# Antibody swaps against a deazaflavin-dependent oxidoreductase

The target is a nitroreductase family deazaflavin-dependent oxidoreductase from Microbacteriaceae.

Target sequence: MLNPLTLRAARSGRGPFSLVEHVGRKSSRTFEAPLILAEVPDGFVAELTYGDRVNWYRNLVAGGGRVFHRGEWYRVVAVEPYGVEEGLRAFGAHASWVLRVLRRREFRLLRVAGP

Starting Fv, with its heavy (HC) and light (LC) chains each numbered sequentially: VH: EVQLVESGGGLIQPGGSLRLSCVVSGFTVSDYYMSWIRQAPGKGLEWVSVIFSRGRTYYADSVKGRFTISRDSSQNTLYLQMNSLRAEDTAVYYCARQSLINEAWGQGTLVTVSS VL: DIQMTQSPSPLSASVGDRVTITCQASQDISSLLNWYQQKPGKAPKLLIHDASTLQAGVPSRFSGSGSGTDFTFTISSLQPEDIATYYCQQLKTYPSTFGGGTKVEIK

Folding the sequences together gives this model.
């Protein structure tokens, strides 16, 4: 799915990818995970391609973190379940179609701090 | 023990170039967001540049195109290459490790740009 | 770019006074704001992150509040060792701009 040019775009901050910054559960070190996130009123919707046992997700749930999206930082205050149909709609027509074809059904809301 | 030590400052004529170094210990330079911040004599703090753990960079408008932030993980060193120096670049330059919960600063190196 | 307007610019107060410093952002920055203390000849020291969270070891007389565009930093009872210049910094977007600073002096 992701090729080297797409990963470079994610790391540059210019492509469709966002960064989820998380703190290691054991090390207290800061890590980044490049993700495609969908913006919603209360934060960001993430699709868990590799399930809920990946380090970025578990670290974010345990210790909080930040999202860097379109040049701006957002503080994550909660990680919540998100409905499958709501998640698919949040990603827009083209991404939602790809996610449906790939049968992606694991979504979470990364709730960010409001004003 | 976390330590950041800047060097490479000095007196330079306008139009000249300098490379600042920040040797770090107690952590790996590429594991954190690393920043340069400067302070002109008698003036306030001015953010200059950041490099993300995955290599993405941002610059203040006043230095874009003239300054380059980089690092060398094998030497555990952060750099600031400063070209086309101007009198208004005269400042103490600080390197800083940035993190959600931990921040560490060096003590600074003075750059003076004068005829 | 987000402009940070800090006031008062200089401030004189007596030992024991309540000191209040404000920062106003030109755009909504949520709670993504740091407060720093800088003493002459020293690097800045982070006191408060995320608008209101005290760093470990920072005395409880220091506090911060606010979200959105208006932020307040308070020293509840000024001590002689609090003579310094104080800066806010927004962390919402790059460039990660600082306020102009507030120099606090004892009368």
């Amino acid at each position: 799915m992701l090729n080297p040019l797409t990963l470079r775009a994610a790391r540059s901050g210019r492509g469709p990818f966002s960064l989820v910054e998380h703190v290691g559960r054991k090390s207290s070190r800061t890590f980044e995970a490049p993700l495609i996130l969908a913006e919603v009123p209360d934060g960001f919707v993430a699709e868990l391609t590799y399930g809920d046992r990946v380090n970025w997700y578990r670290n974010l749930v345990a210790g909080g973190g930040r999202v860097f999206h379109r040049g701006e930082w957002y503080r994550v205050v909660a990680v919540e379940p998100y409905g499958v149909e709501e998640g698919l709609r949040a990603f827009g027509a083209h991404a939602s179609w790809v996610l449906r074809v790939l049968r992606r059904r694991e979504f979470r809301l990364l709730r960010v701090a409001g004003p | 023990e976390v330590q950041l030590v800047e060097s490479g400052g000095g007196l330079i004529q306008p139009g000249g170039s300098l490379r600042l170094s920040c040797v770090v210990s107690g952590f790996t330079v590429s594991d954190y967001y690393m920043s340069w911040i400067r302070q002109a004599p008698g003036k306030g703090l001015e953010w200059v540049s950041v490099i993300f753990s995955r290599g993405r960079t941002y610059y203040a408008d006043s230095v874009k195109g003239r300054f380059t932030i980089s690092r060398d993980s094998s030497q555990n060193t952060l750099y600031l290459q400063m070209n086309s120096l101007r009198a208004e670049d005269t400042a103490v330059y600080y390197c800083a490790r940035q993190s959600l919960i931990n921040e560490a600063w060096g003590q600074g190196t003075l750059v003076t740009v004068s005829s | 770019d987000i402009q940070m307007t800090q006031s008062p610019s200089p401030l004189s107060a007596s030992v024991g006074d309540r000191v209040t410093i404000t920062c106003q952002a030109s755009q909504d920055i949520s709670s993504l704001l740091n407060w720093y203390q800088q003493k002459p000849g020293k690097a800045p020291k982070l006191l408060i992150h995320d608008a209101s969270t005290l760093q470990a070891g920072v005395p409880s007389r220091f506090s911060g509040s606010g979200s959105g565009t208006d932020f307040t930093f308070t020293i509840s009872s000024l001590q002689p060792e609090d003579i310094a210049t104080y800066y806010c910094q927004q962390l919402k977007t790059y460039p990660s701009t600082f306020g102009g600073g507030t120099k606090v002096e004892i009368k």

All structures and outcomes here are computer predictions, unconfirmed by experiment.

## The aromatic patch

Q: Does HC Y32E/Y33V/F52S with LC S31E leave predicted affinity intact?

A: No, it drops sharply, and the variant has no reliable pose. HC Y33 and F52 had both rested against target E32 and W73, so shrinking them together may strip away too much contact. The starting design remains the baseline, meaning the best so far.

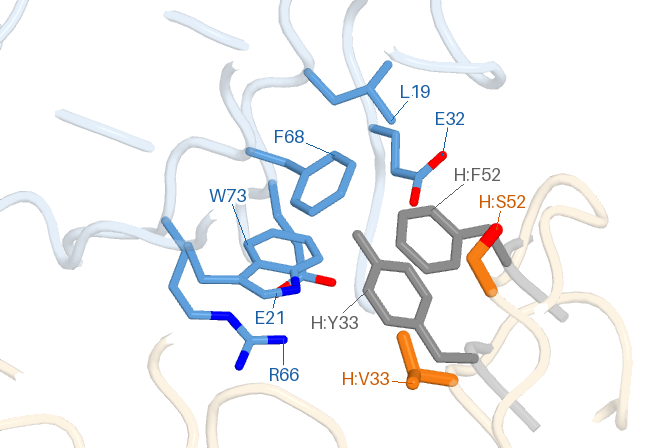
HC Y33V/F52S near target E21, E32, F68 and W73, with old side chains gray, new ones orange and target residues blue. Throughout, dashed lines are the polar contacts of just the one model drawn; some don't hold up in repeat predictions, and the text doesn't count them.

Q: Is HC Y32R with LC Y94W predicted to be tighter or looser than the baseline?

A: Much looser, with no dependable pose. LC Y94 had nestled against target F68 and W73, hydrogen-bonding to the latter. Tryptophan may not fit there, or the new HC arginine may repel nearby target R29.

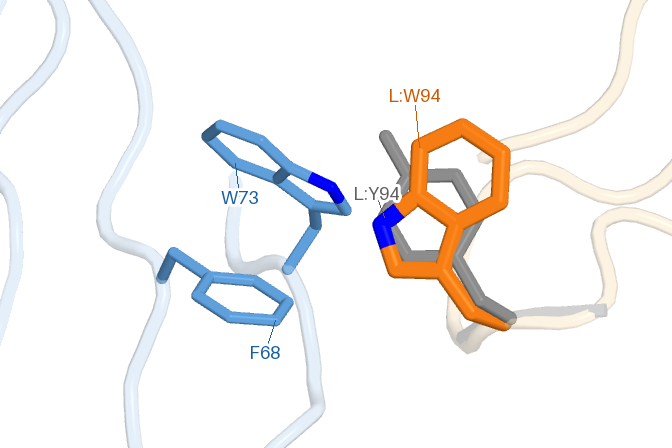
LC Y94W, overlaid on the baseline pose, beside target F68 and W73.

Q: Should I expect HC Y33I/S99N to change binding?

A: Yes, for the better in the prediction, and this becomes the baseline. HC I33 keeps contact with target W73 but gives up tyrosine's contacts with target E21 and E32. HC N99 leans against target T30, where serine made a hydrogen bond. These losses do not explain the gain.

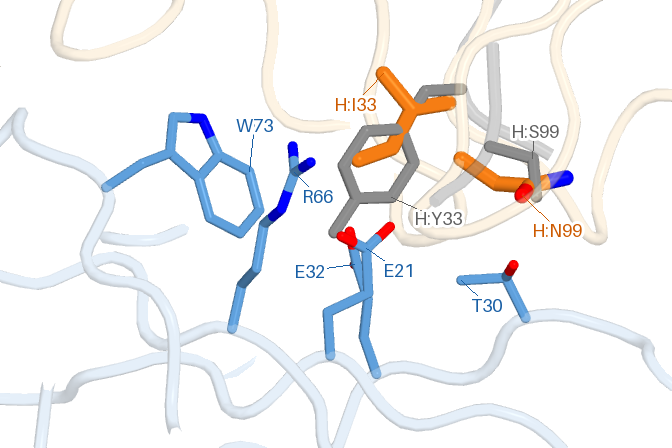
HC Y33I/S99N near target E21, T30, E32 and W73.

## The target's tail and neighboring strand

Q: Where does HC R56Q with LC S30N land relative to the baseline?

A: Below it in predicted binding. LC N30 gains a hydrogen bond to the backbone of target A113, while neither residue at HC 56 makes lasting contact. The contacts leave the decline unexplained.

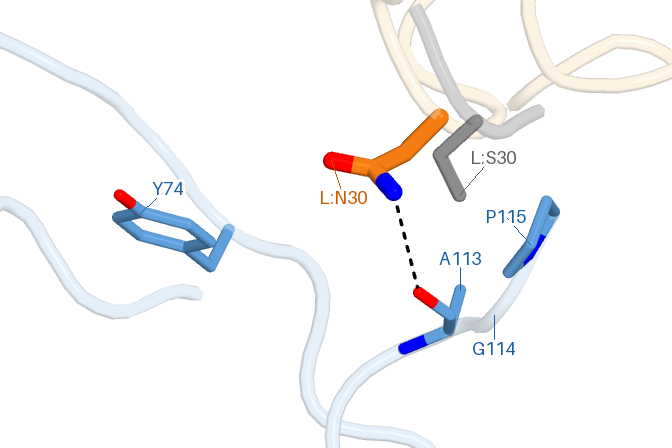
LC S30N beside target A113, G114 and P115.

Q: Suppose someone swapped in HC I33Y/L100N and LC K92Y/Y94F. Would that be an upgrade?

A: No, a large predicted downgrade, with no credible pose. HC L100 had sat against target E21, V23, G65 and R66, a place where polar asparagine may fit poorly. LC F94 also lacks tyrosine's hydrogen-bonding hydroxyl. No single swap can be blamed.

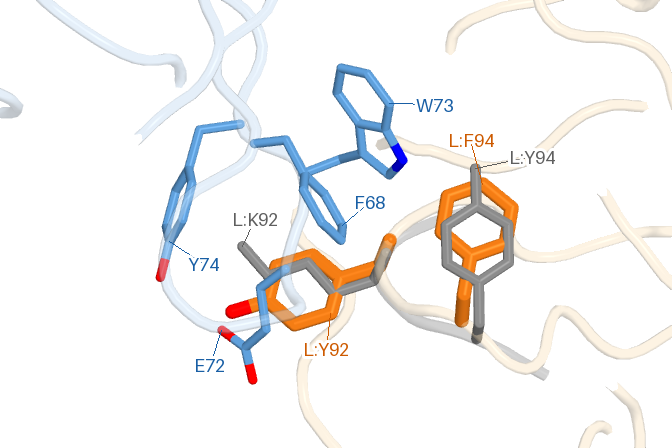
LC K92Y/Y94F, overlaid on the baseline pose, near target F68, E72 and W73.

Q: Is the binder predicted to be worse after HC R56Q with LC S30N/S31P/L91I?

A: No, it is predicted to bind better and becomes the baseline. LC N30 hydrogen-bonds to the backbone of target G114 and touches P115. LC P31 trades serine's hydrogen bond to target R75 for close contact with R75 and A113. HC Q56 and LC I91 only graze the target.

Since HC R56Q with LC S30N lost on its own, the turnaround comes from adding LC S31P/L91I. Rigid proline may hold CDR-L1 against the target's tail.

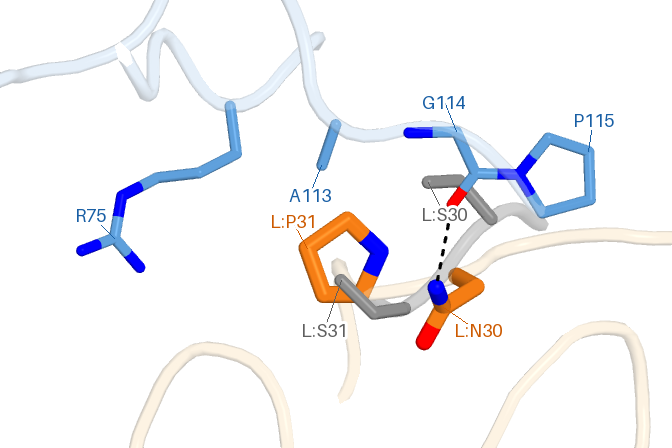
LC S30N/S31P beside target R75, A113, G114 and P115.

Q: Does LC D28V/K92Y preserve predicted affinity?

A: No, it falls steeply, and the pose becomes uncertain. LC D28 had touched target P115, while LC K92 lay along target E72 and bonded to the W73 backbone. Losing a positive charge beside that glutamate may contribute.

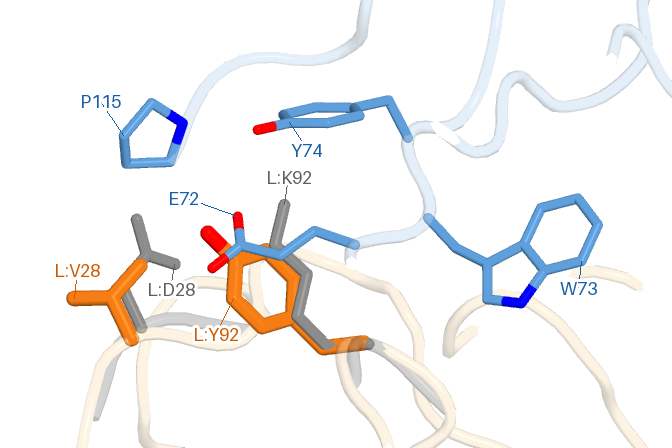
LC D28V/K92Y, overlaid on the baseline pose, near target E72, W73 and P115.

## The flanks of the site

Q: Is HC R54I with LC N34S/T93L/Y94I a tighter or looser binder in the model?

A: Looser. HC 54 moves from target P34 to L19 and R11, and LC S34 loses a faint touch on target R66. LC L93 meets target E72 but forfeits threonine's bond to G71. LC I94 bonds to target G71 instead and keeps F68, yet loses W73, which may outweigh the gains.

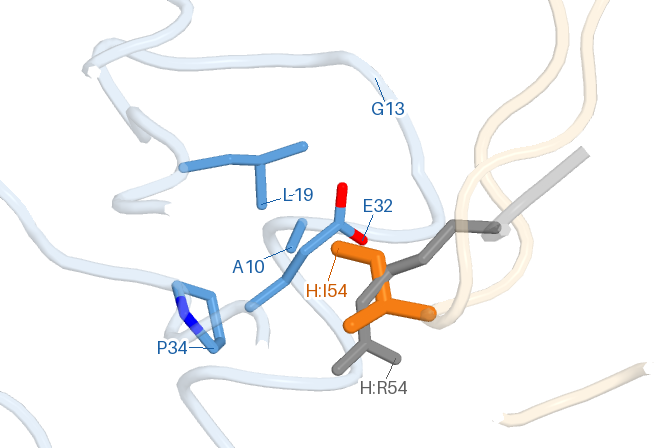
HC R54I near target L19, E32 and P34.

Q: Should I expect LC N30W/L32W to leave binding intact?

A: No, expect a change much for the worse, with no trustworthy pose. LC N30 had held the target's tail, and LC L32 had fitted against target W73 and Y74. Two bulky rings probably crowd this edge.

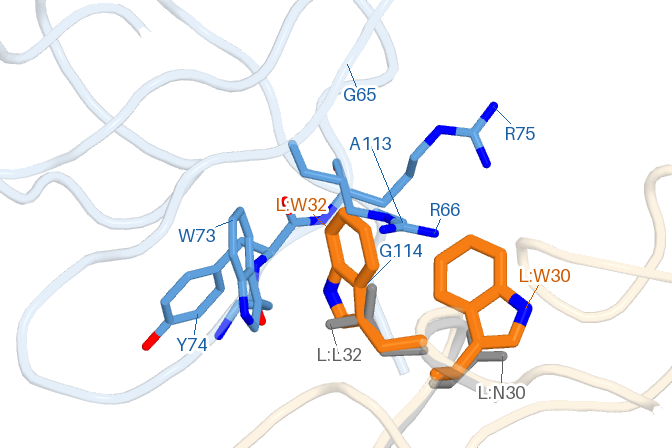
LC N30W/L32W, overlaid on the baseline pose, near target W73, Y74, R75 and G114.

Q: Where does HC S53A with LC P31N land in predicted binding?

A: Far below the baseline. HC A53 cannot make serine's hydrogen bond to target E32. LC N31 only skims target R75 and A113, and LC D28 and N30 let go of the tail, consistent with proline bracing the loop. A new salt bridge from LC K92 to target E72 does not compensate.

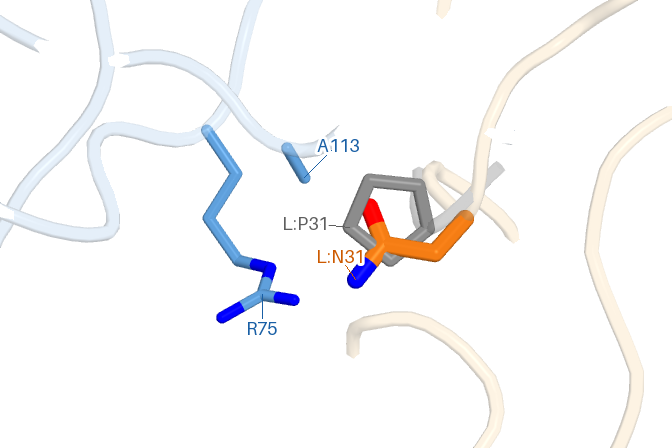
LC P31N beside target R75 and A113.

Q: Would swapping in HC R54H and LC N30T be an upgrade?

A: No, a predicted downgrade. HC H54 exchanges target P34 for R11 and L19. LC T30 loses the bond to target G114 and the contact with P115, perhaps because threonine is too short. The salt bridge from LC D50 to target R66 also disappears.

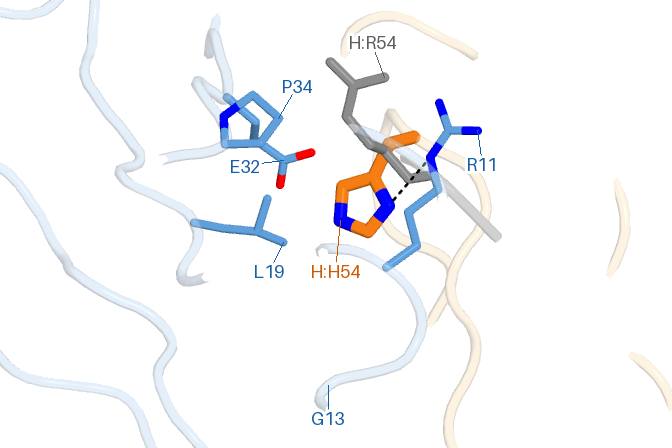
HC R54H near target R11, L19 and P34.

## The heavy-chain loops and light-chain rim

Q: Is modelled binding worse after HC F52G/N99D?

A: Yes, it is worse. HC D99 gains a hydrogen bond to target T30, but glycine abandons all of phenylalanine's contacts with target L19, F68 and W73. LC Y94 also stops resting against target W73. The hydrophobic patch probably needs a side chain at HC 52.

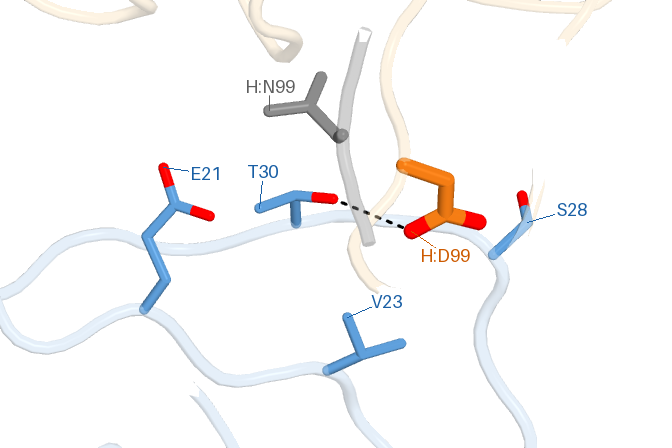
HC N99D near target E21, V23 and T30.

Q: Does HC F52I/R54D leave predicted affinity unchanged?

A: No, it rises, giving a new baseline. HC I52 retains only target F68, and HC D54 touches target L19 rather than P34. Elsewhere, HC N99 gains a hydrogen bond to target E32 and HC N102 settles against T30.

Isoleucine stays hydrophobic, unlike the serine and glycine tried earlier, and aspartate may suit the vicinity of target R11. Neither swap is tested alone.

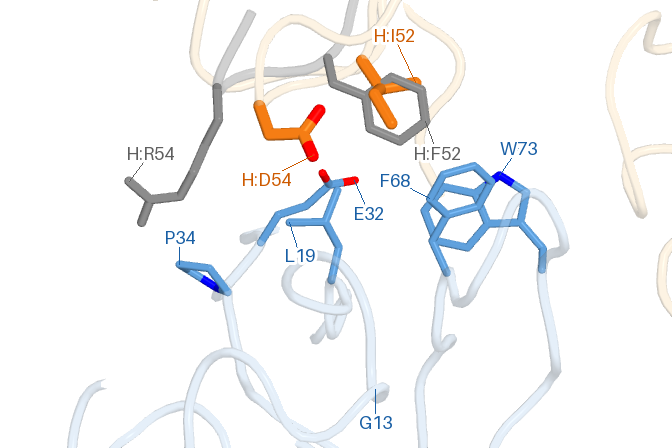
HC F52I/R54D near target L19, P34, F68 and W73.

Q: Is HC L100W with LC P31E predicted to bind more tightly or more loosely?

A: More loosely. HC W100 still meets target E21, V23 and R66 and reaches G64 and G65. LC E31 forms a salt bridge with target R75 but leaves A113. Meanwhile HC N99 loses its hydrogen bonds to target E21 and E32, suggesting that the larger ring displaces CDR-H3.

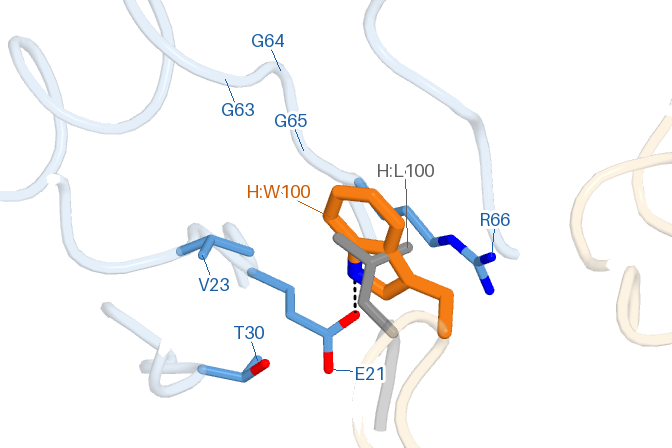
HC L100W near target E21, V23, G64 and R66.

Q: Should I expect HC D54R/Y58F/I101V with LC D28A to change binding?

A: Yes, expect it to worsen greatly. HC F58 keeps target F68, but HC R54 leaves L19, HC V101 loses S28, and LC A28 only brushes P115. HC N102 also stops leaning on target T30. These small losses plausibly add up.

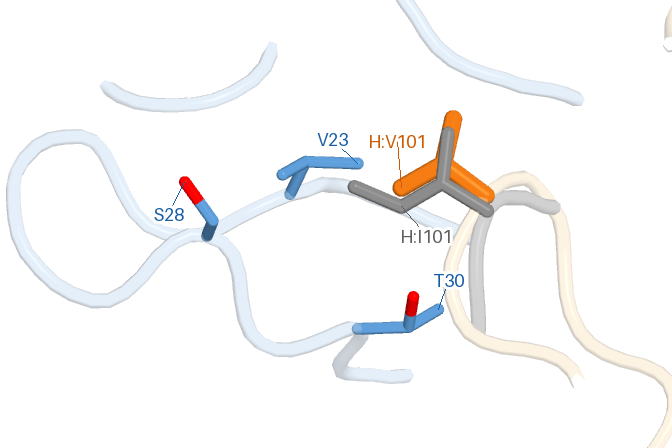
HC I101V beside target V23, S28 and T30.

Q: Where does HC N102L with LC K92Y land against the baseline?

A: Far below it in predicted binding. HC L102 still touches target R29 and T30 but cannot make asparagine's hydrogen bonds to S28 and T30. LC Y92 bonds to target E72 and keeps the backbone pairing with W73, yet LC N30 releases the tail. Every variant carrying LC K92Y fares badly, though it never comes alone.

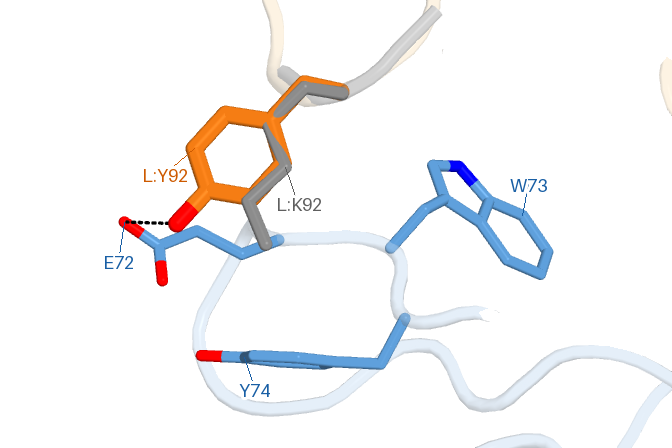
LC K92Y beside target E72, W73 and Y74.

Q: Suppose someone swapped in HC S53V and LC N30I. Would predicted binding improve?

A: No, it declines. HC V53 touches target E32 without serine's hydrogen bond. LC I30 rests on target A113, giving up G114 and P115. Both swaps remove a polar group that had a partner, which likely explains the drop.

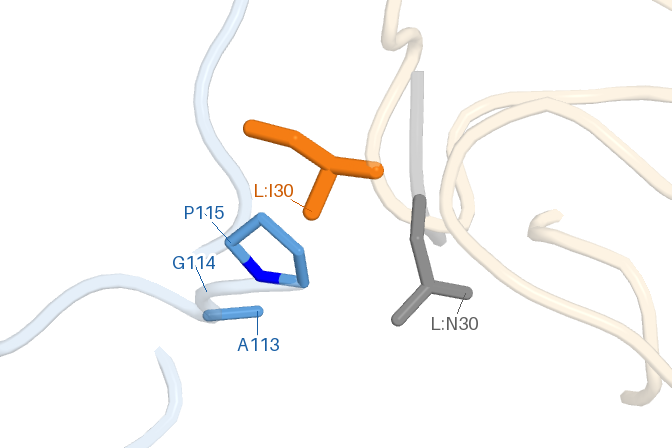
LC N30I near target A113, G114 and P115.

## What the target wants

The best design carries HC Y33I/F52I/R54D/R56Q/S99N and LC S30N/S31P/L91I. It is predicted to bind far better than the start, with moderate confidence in its interface.

Final sequence: VH: EVQLVESGGGLIQPGGSLRLSCVVSGFTVSDYIMSWIRQAPGKGLEWVSVIISDGQTYYADSVKGRFTISRDSSQNTLYLQMNSLRAEDTAVYYCARQNLINEAWGQGTLVTVSS VL: DIQMTQSPSPLSASVGDRVTITCQASQDINPLLNWYQQKPGKAPKLLIHDASTLQAGVPSRFSGSGSGTDFTFTISSLQPEDIATYYCQQIKTYPSTFGGGTKVEIK

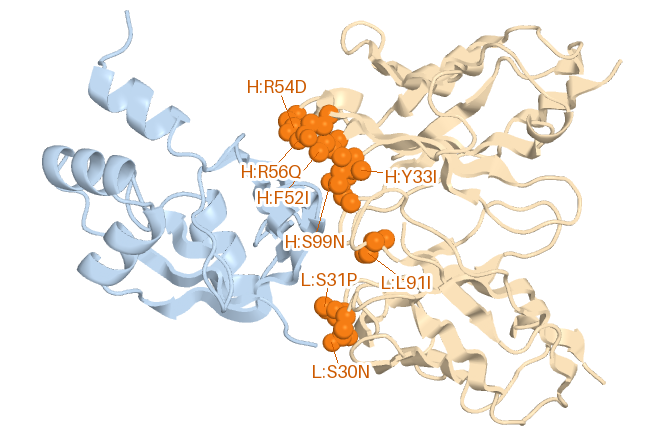
The final complex, with the target pale blue, the binder pale orange and changed side chains as orange spheres.

Because the swaps come in groups, preferences at single positions are inferences. Around target F68 and W73, the predictions favor hydrophobic cover from HC I33, I52 and Y58 and LC L32 and Y94, with LC K92 beside target E72.

Along target E21 and S28 to E32, they favor hydrogen bonding from HC S53, N99 and N102, with aliphatic HC L100 and I101 against target V23. HC D54 suits the flank by target L19. At the target's tail, they favor LC D28 and N30, with N30 accompanied by LC P31 and I91.

The predictions argue against tryptophan at LC 30, 32 or 94 or HC 100, tyrosine at LC 92, a tiny side chain at HC 52, and nonpolar replacements for the residues that hydrogen-bond to the target.